User: The target is C-type lectin domain family 4 member M-like, from Amphibalanus amphitrite.

Target sequence: MDAGTSTDICACPAGFSRCAGRCLMKLPQDQLNFTEAQEACGSLGAHLAVPRSTAENQCALSMAVGVDTWLGVSDRAVEGVYAAEDGGDPILLSSPFWGTGEPSDATGEFDCVQIWSNAWDDTLCSFNISSICQIRNCLTPECV

Starting binder sequence: QSPPARELISIIERALRESKGDLAIIVAYLEEFYRYAKENKDKLSREDKEVLESALALLLRESGKTKEVHQAIKEHISAIIRELQ

Modelled complex:
């Protein structure tokens, strides 16, 4: 039972890059609405990216490179509650990742979260933009 | 699209064509949109409302380039979407 060796072999699946301990990929498809983006990431065994730390958020911002980009966060299921596709706790309205004054309409009209102008912004889920996928629970699957 | 939906789409097209990033002009068109939508909402199908939401999203993307303008347009779109529910 050698607990130290399993963490030395962790690699991201083909097409994904490691950043801040996550495996991330900017999708080549750059005109998907939120549902289409969810499905595209799902077909790869992933979900839309859910940054949970400053380092993880910087990874996503750097991959977006000033392009409007979906994150795996929305309040479509419960108005005002920003559920995350990683299955973790909802994103708080007080999170420092929101752009100043965002979310601007937590009551349900702008249900989906994008990177816009280098910060998180709530917007219409029907808009067609770029996407970043994150491998589900990638910290452990191939390393442990 | 129903005749009222076509008129509402026309308002967005004029806003895109004529505003040149001027917030006061954008807001004037969004207020015109709101008034017409409010008066005619019972004539709009679900499909019409989906197309109108896409048109409003396009206006936000194309015109909302600074934080101030982006936020102002979002506020007006929010009021419109609530009216159309």
């Amino acid at each position: 039972m050698d607990a130290g060796t399993s963490t030395d072999i962790c690699a991201c699946p083909a097409g994904f890059s490691r950043c801040a301990g996550r495996c991330l990929m900017k999708l080549p498809q750059d005109q998907l609405n939120f549902t289409e983006a969810q499905e595209a990431c799902g077909s790869l065994g992933a979900h839309l990216a859910v940054p949970r730390s400053t380092a993880e958020n910087q990874c996503a911002l750097s991959m977006a490179v000033g392009v409007d980009t979906w994150l795996g966060v929305s309040d479509r299921a419960v108005e005002g509650v920003y559920a995350a596709e990683d299955g973790g706790d909802p994103i708080l309205l007080s999170s420092p990742f929101w752009g100043t004054g965002e979310p601007s309409d937590a009551t349900g009209e702008f249900d989906c979260v994008q990177i816009w102008s280098n910060a998180w912004d709530d917007t219409l889920c029907s808009f067609n933009i770029s996407s970043i996928c994150q491998i589900r629970n990638c910290l452990t699957p191939e390393c442990v | 699209q129903s005749p009222p939906a076509r008129e509402l789409i026309s308002i967005i097209e004029r806003a895109l064509r004529e505003s040149k990033g001027d917030l006061a002009i954008i807001v004037a068109y969004l207020e015109e949109f709101y008034r017409y939508a409010k008066e005619n909402k019972d004539k709009l199908s679900r499909e019409d409302k989906e197309v109108l939401e896409s048109a409003l999203a396009l206006l936000l993307r194309e015109s909302g380039k600074t934080k101030e303008v982006h936020q102002a347009i979002k506020e007006h779109i929010s009021a419109i979407i609530r009216e159309l529910q």

Advisor: All structures and binding effects here are computed predictions rather than laboratory measurements.

User: Does the binder bind the target better with E53V and Q71R?

Advisor: No, predicted binding is about the same. On binder helix 3, E53 rests against target L124, whereas V53 only grazes target S126. On helix 4, R71 turns a marginal contact into a salt bridge with target E102 and a hydrogen bond to the target's G101 backbone. Gain and loss may cancel, and the starting binder remains the parent sequence.

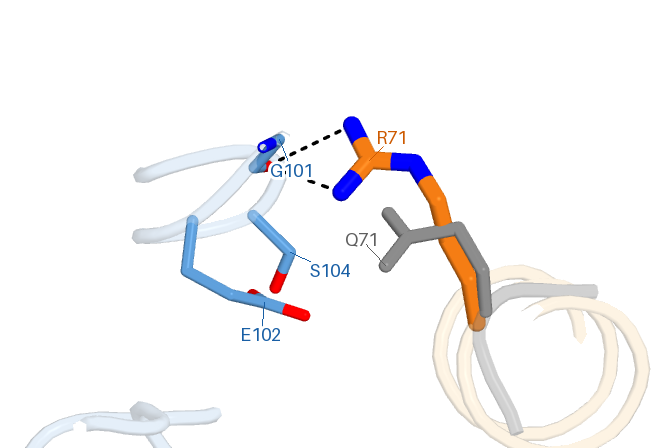
Q71R beside target G101, E102 and S104, with the old side chain gray, the new one orange and target residues blue. Dashes in these pictures mark polar contacts in a single prediction; a bond that most other predictions lack is treated as absent in the text.

User: Do S54N, R61Y and H70R compromise recognition of the target?

Advisor: No, predicted recognition improves. Binder R61 hardly reaches the target, but Y61 lies against target W116 and F127 and hydrogen-bonds to Q114, D121 and T123. A ring tipped with a hydroxyl plausibly suits this mixed aromatic and polar patch. Binder N54 bonds to the target's N128 backbone. Binder R70 stays against target W116 and trades a hydrogen bond to D121 for a salt bridge with E102, while binder K67 loses its bonds to target T100 and E102. The edits share the credit, and this becomes the parent sequence.

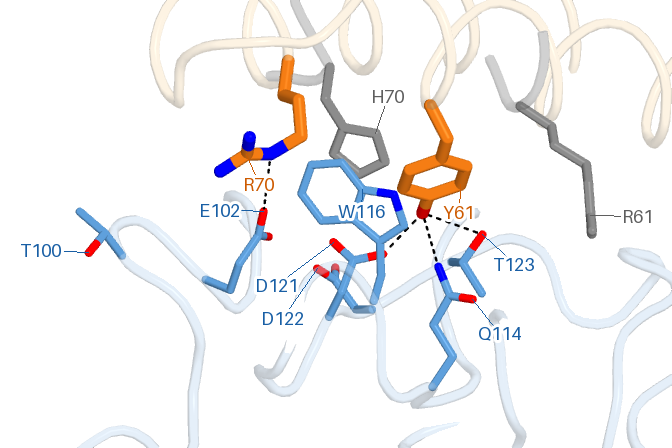
R61Y and H70R with target E102, Q114, W116, D121 and T123.

User: Rank I81V against the parent sequence: which binds more strongly?

Advisor: The variant appears far stronger in the predictions, and the edit carries forward. Both isoleucine and valine sit against target E109, so the contacts don't explain the gain. The smaller side chain may let the end of helix 4 settle more comfortably.

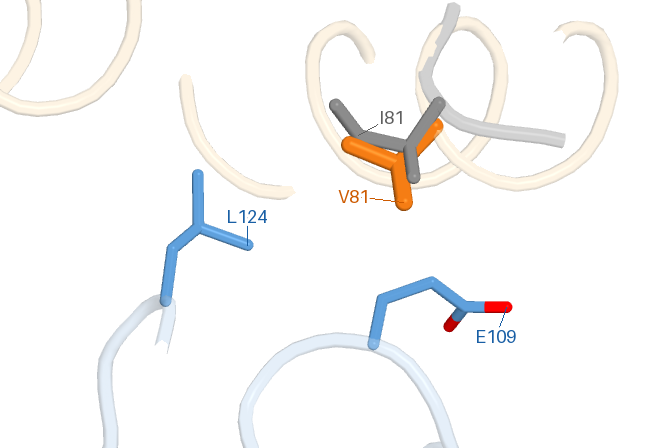
I81V near target E109 and L124.

User: Is the variant with E50Y and Y61R worse at binding?

Advisor: Yes, it is predicted to be far worse. Binder Y50 gains contact with target S126 and a hydrogen bond to N128. However, R61 lies against target D68 and F127, giving up the tyrosine's hydrogen bonds and its contact with W116. That loss is the likelier cause, and both edits are dropped.

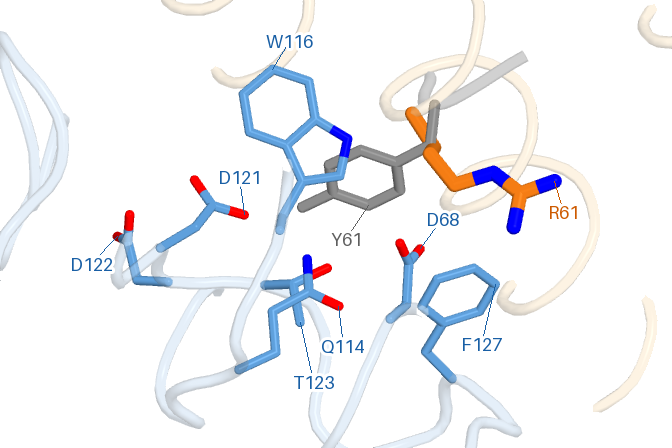
Y61R among target D68, Q114, W116, D121, T123 and F127.

User: Would K67I with Q71H be considered affinity-maturing?

Advisor: Yes, predicted affinity rises. Binder I67 gives up the lysine's contact with target G101 and salt bridge with E102 to rest on T100. Binder H71, replacing a glutamine that only skims the surface, fits against target G101, E102 and S104 and hydrogen-bonds to E102. Together they may follow this loop's shape more closely. Both join the parent sequence.

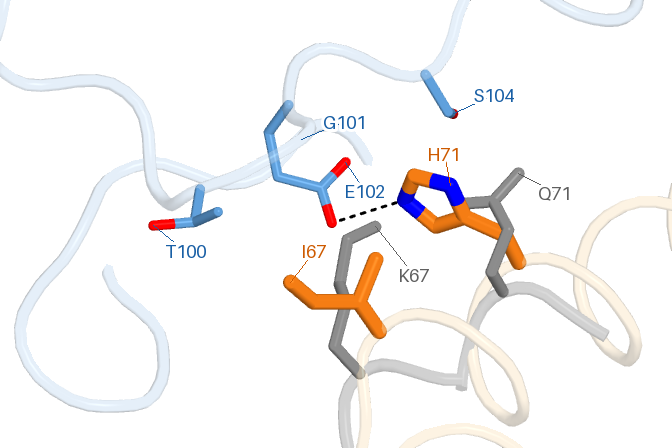
Q71H and K67I along target T100, G101, E102 and S104.

User: If we introduce A57E and I77M, should we expect improvement?

Advisor: No, expect a large decline. Binder E57 keeps the alanine's contact with target F127 and adds hydrogen bonds to T123 and the L124 backbone, while M77, like I77, touches target F110. But binder L58 loses its contact with target F127, and E53 and N54 lose packing too. A larger, charged residue may displace helix 3, though the methionine could also contribute. Neither is kept.

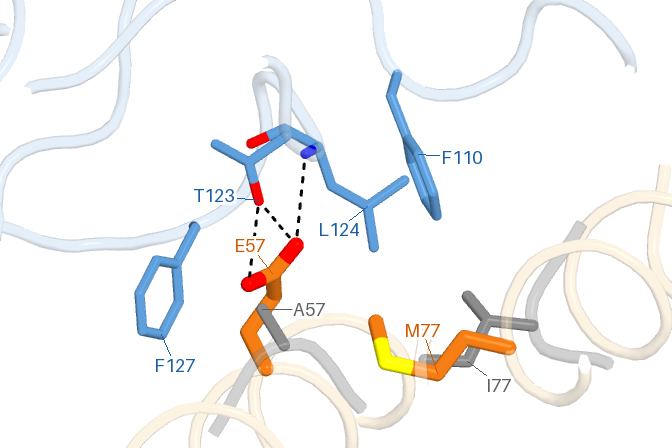
A57E and I77M with target F110, T123, L124 and F127.

User: Does the binder bind better with K74H?

Advisor: No, it is predicted to bind far worse, and it cannot be placed reliably on the target. Binder K74 lies along target F110, forms salt bridges with E102, D121 and D122, and bonds to the D122 backbone. Histidine is shorter and mostly neutral, so it probably cannot satisfy this acidic cluster. The lysine stays.

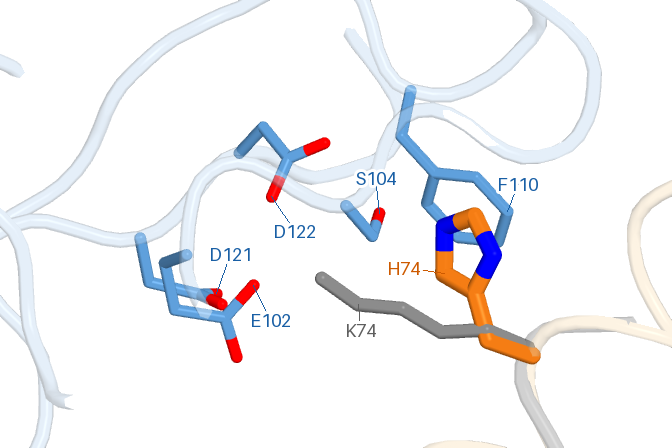
K74H laid onto the parent's pose, with target E102, F110, D121 and D122.

User: Do L58A and I67F compromise recognition?

Advisor: Yes, predicted recognition is badly compromised. Binder L58 leans on target F127, which A58 scarcely reaches. Binder F67 keeps contact with target T100 and adds G101, but binder H71 loses its own contact with G101. Lost hydrophobic cover, crowding at the loop or both could be responsible. The parent sequence stands.

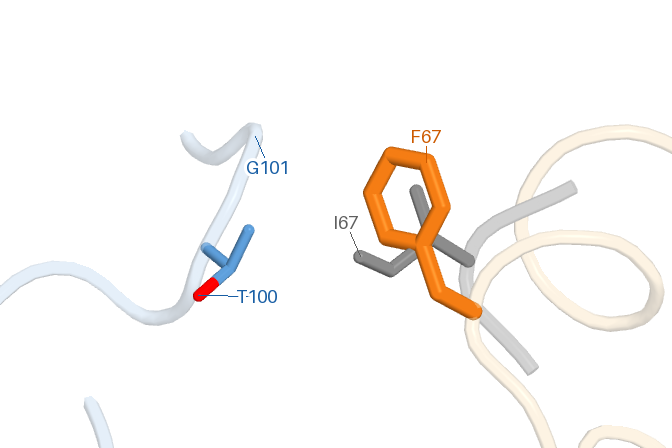
I67F next to target T100 and G101.

User: Which binds more strongly, the variant with E50A and S78Q or the parent sequence?

Advisor: The parent sequence is predicted to bind more strongly, so it stays. Binder A50 loses only a faint contact with target S126. Binder S78 touches and hydrogen-bonds to target T107, whereas Q78 bonds to the backbone of T107 and E109 and rests on E109. These contacts don't clearly explain the decline, though glutamine may be too long for the space.

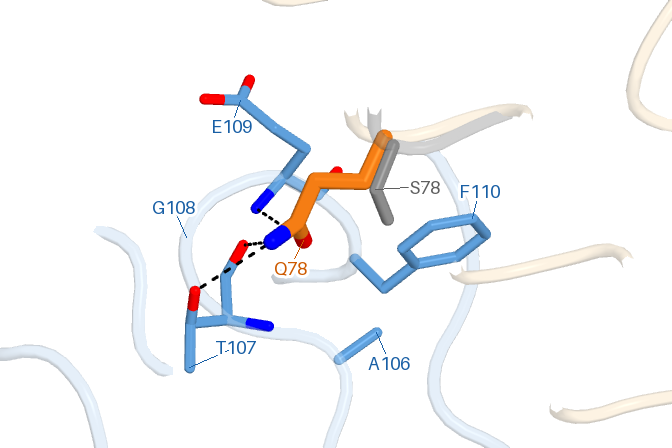
S78Q beside target T107, G108, E109 and F110.

User: Is the variant with R70M and S78D worse at binding?

Advisor: Yes, it is predicted to be far worse, with no dependable bound arrangement. Methionine cannot reproduce binder R70's salt bridge to target E102. Aspartate replaces the serine that bonds to target T107, putting negative charge near target E109. Either could hurt, and neither carries forward.

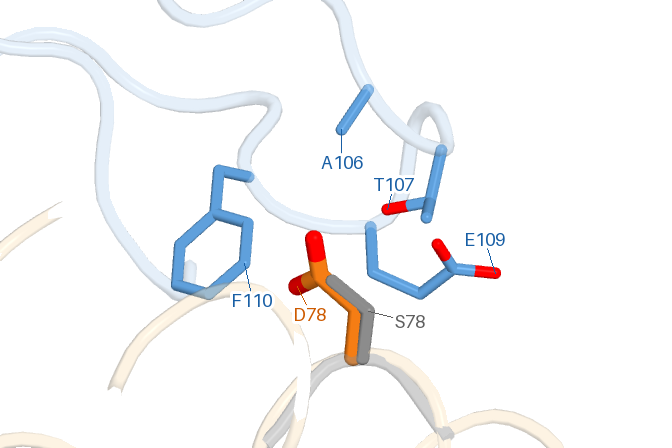
S78D laid onto the parent's pose, near target T107, E109 and F110.

User: Would L60F with K74M count as affinity-maturing?

Advisor: No, predicted affinity erodes sharply, and the binder's placement becomes uncertain. Binder L60 only brushes target F110, and what phenylalanine does there is unresolved. Methionine has roughly lysine's shape without its charge, so the likely problem is leaving target E102, D121 and D122 without binder K74. Both edits are discarded.

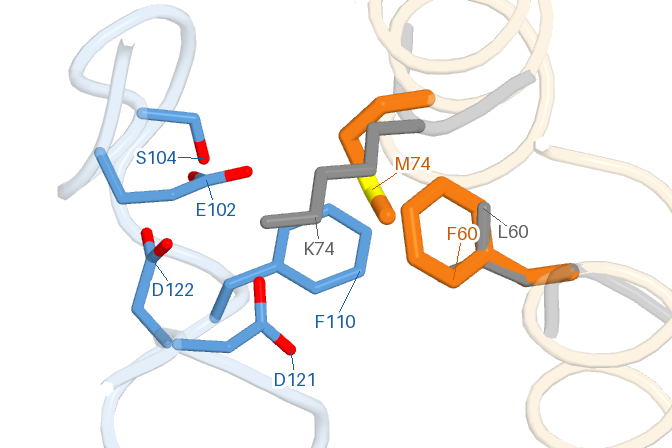
K74M and L60F laid onto the parent's pose, with target E102, F110, D121 and D122.

User: If we introduce E53M, L58N and L60Y, should the binder improve?

Advisor: No, expect a steep decline. Binder Y60 reaches target F110 and F127 and hydrogen-bonds to D121. But M53 loses the glutamate's hydrogen bond to target S126, N58 lets go of target F127, and binder N54 loses its hold on F127 and N128. The new aromatic contacts apparently cannot make up for a loosened helix 3, and the parent sequence is unchanged.

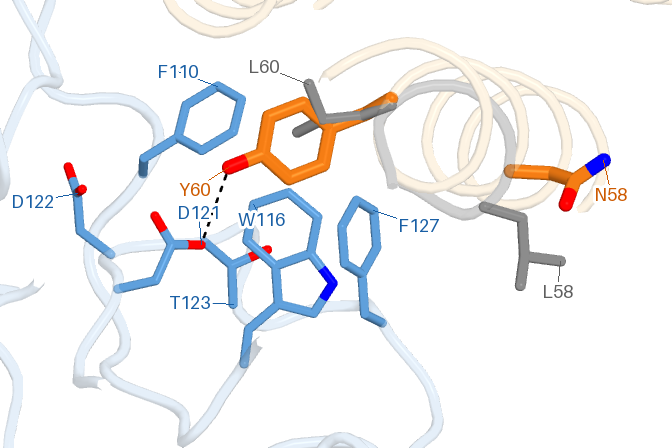
L60Y and L58N with target F110, W116, D121 and F127.

User: Does the binder bind better with Y61R and R70H?

Advisor: No, predicted binding is far worse with these starting residues restored. Binder R61 makes only glancing contacts in place of the tyrosine's network. Binder H70 touches target W116 and hydrogen-bonds to D121, but lacks the salt bridge to E102. This suggests that Y61, R70 or both matter greatly, and both stay.

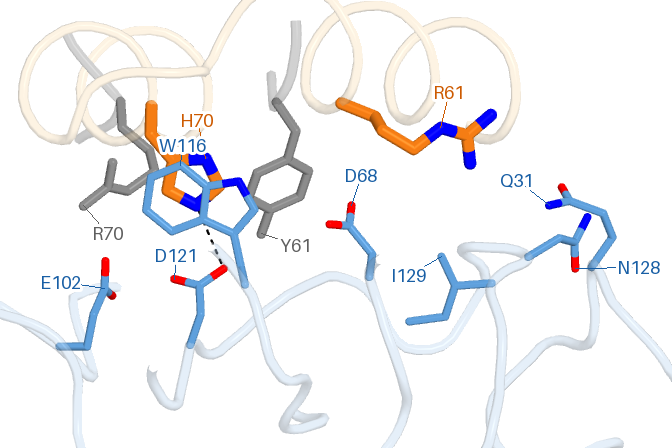
Y61R and R70H with target D68, E102, W116, D121 and N128.

User: Do I25E and H76R compromise recognition?

Advisor: No, predicted recognition improves, and this becomes the parent sequence. Neither position, on helices 2 and 4 respectively, touches the target steadily before or after. Elsewhere, binder L60 settles against target F110, and binder S78 gains hydrogen bonds to target D105 and the E109 backbone. The effect seems indirect, perhaps through a small shift of the helices.

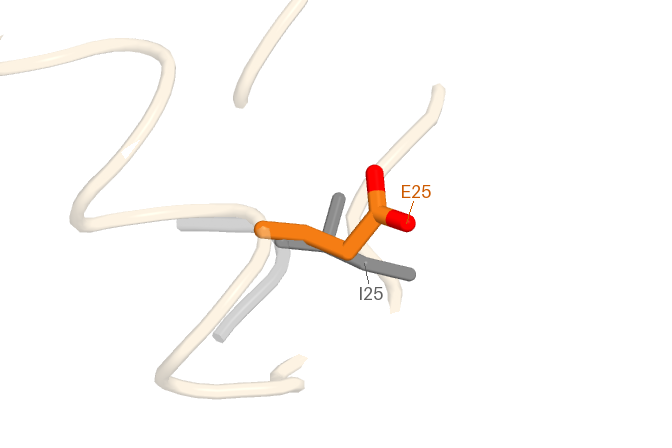
I25E, with no target residue close enough to be drawn.

User: How does the variant with R70Q and R82I rank against the parent sequence?

Advisor: The parent sequence is predicted to bind far more strongly and is retained. Binder Q70 still touches target W116, and I82 still touches target E109, but the arginines' salt bridges to E102 and E109 vanish. The contacts just gained by binder L60 and S78 go too. Packing alone seems a poor substitute for positive charge against this acidic surface.

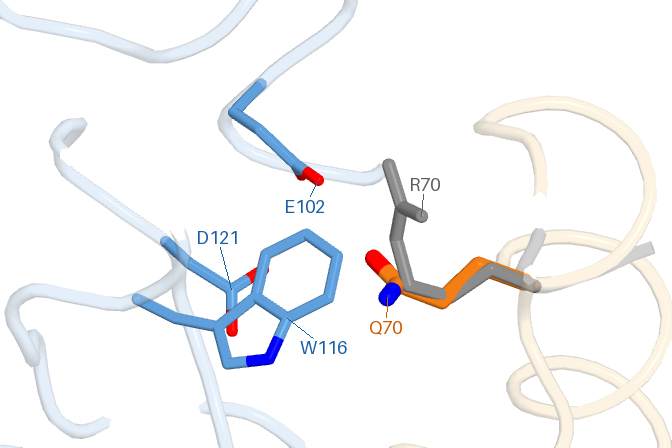
R70Q beside target E102, W116 and D121.

User: Is the variant with Y61V, R70M and K74N worse at binding?

Advisor: Yes, it is predicted to be far worse, and no trustworthy complex emerges. Valine lacks the ring and hydroxyl that binder Y61 presents to target W116, F127, Q114, D121 and T123. The other edits remove positive charges facing target E102, D121 and D122. Their separate costs are unknown, and none is kept.

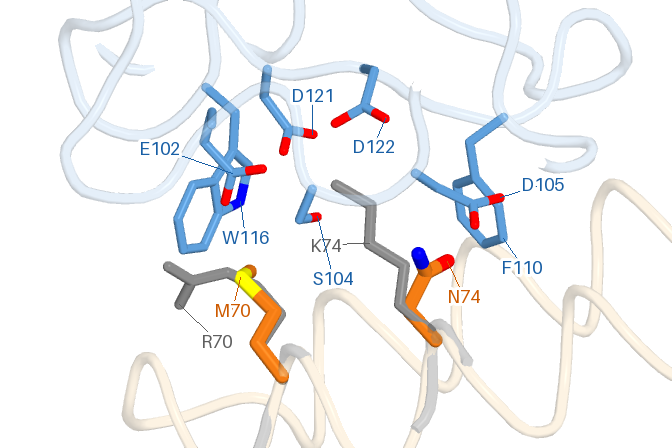
K74N and R70M laid onto the parent's pose, with target E102, W116, D121 and D122.

User: Would N54D with K74R be an affinity-maturing change?

Advisor: No, predicted affinity falls steeply. Binder R74 keeps the salt bridges to target D121 and D122 but misses E102. Binder D54 still bonds to target N128 but loses contact with F127, as does binder L58, and binder S78 loses its hydrogen bonds. Lysine's compact tip may matter as well as its charge, although D54 could be responsible. Both edits are dropped.

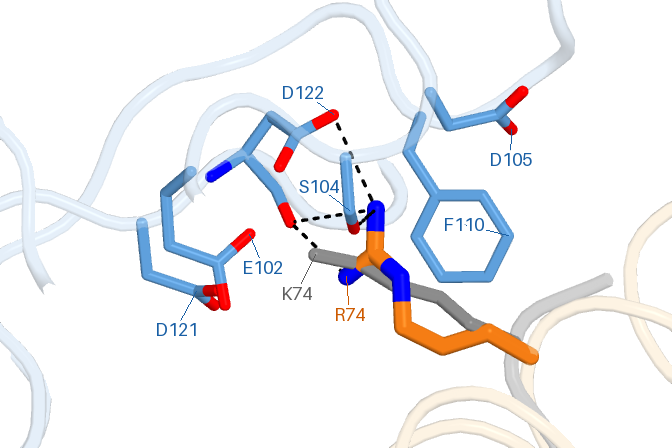
K74R among target E102, S104, F110, D121 and D122.

User: If we introduce S78I and V81E, should we expect improvement?

Advisor: No, expect a large decline, with the binder's position left in doubt. Isoleucine lacks the hydroxyl that lets binder S78 bond to the target's D105 and E109 loop. Glutamate puts negative charge where binder V81 nestles against target E109 and L124, probably inviting repulsion. Neither is adopted.

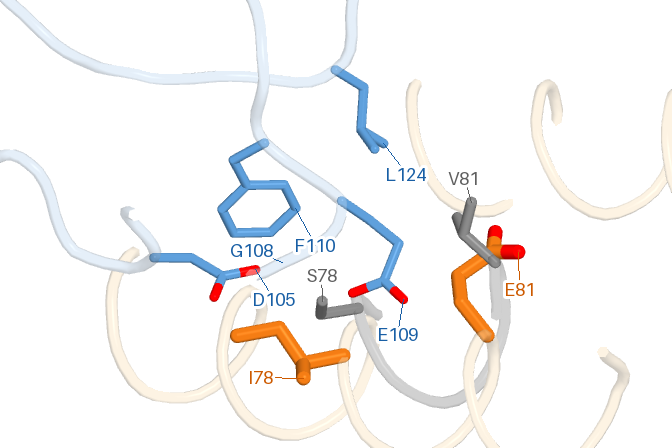
S78I and V81E laid onto the parent's pose, with target D105, E109, F110 and L124.

User: Which design is best overall, and what does this target want from a binder?

Advisor: The best carries I25E, S54N, R61Y, K67I, H70R, Q71H, H76R and I81V. It is predicted to bind far better than the start, with a confidently modelled interface.

Final binder sequence: QSPPARELISIIERALRESKGDLAEIVAYLEEFYRYAKENKDKLSREDKEVLENALALLLYESGKTIEVRHAIKERISAIVRELQ

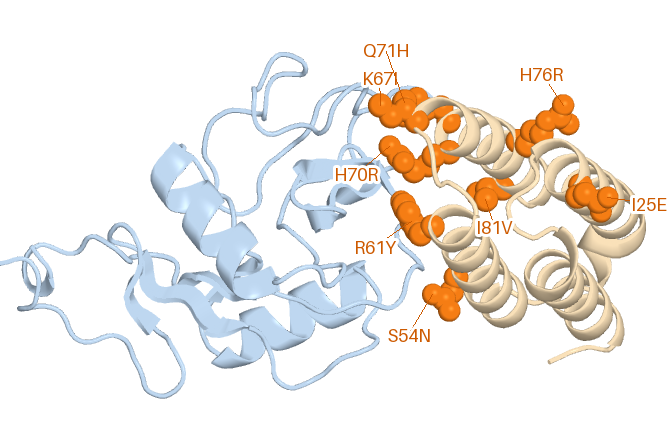
The final complex, with the target pale blue, the binder pale orange and side chains that differ from the start as orange spheres.

On binder helix 4, the predictions favor positive charge facing the target's acidic residues: K74 at E102, D121 and D122, R70 at E102, and R82 at E109. They favor small side chains at binder S78 and V81, polar and hydrophobic respectively, with I77 against target F110 and I67 and H71 along the target's T100 to S104 loop.

On helix 3, they favor Y61, which combines aromatic contact and hydrogen bonding around target W116 and D121. Binder A57 and L58 cover target F127, L60 meets target F110, and polar E53 and N54 bond to target S126 and N128.

The predictions argue against replacing binder K74 or Y61, neutralizing R70, shrinking L58, or putting bulk or negative charge at 57, 78 or 81. Only K74H and I81V are tested alone, so the other preferences are inferred from combined edits.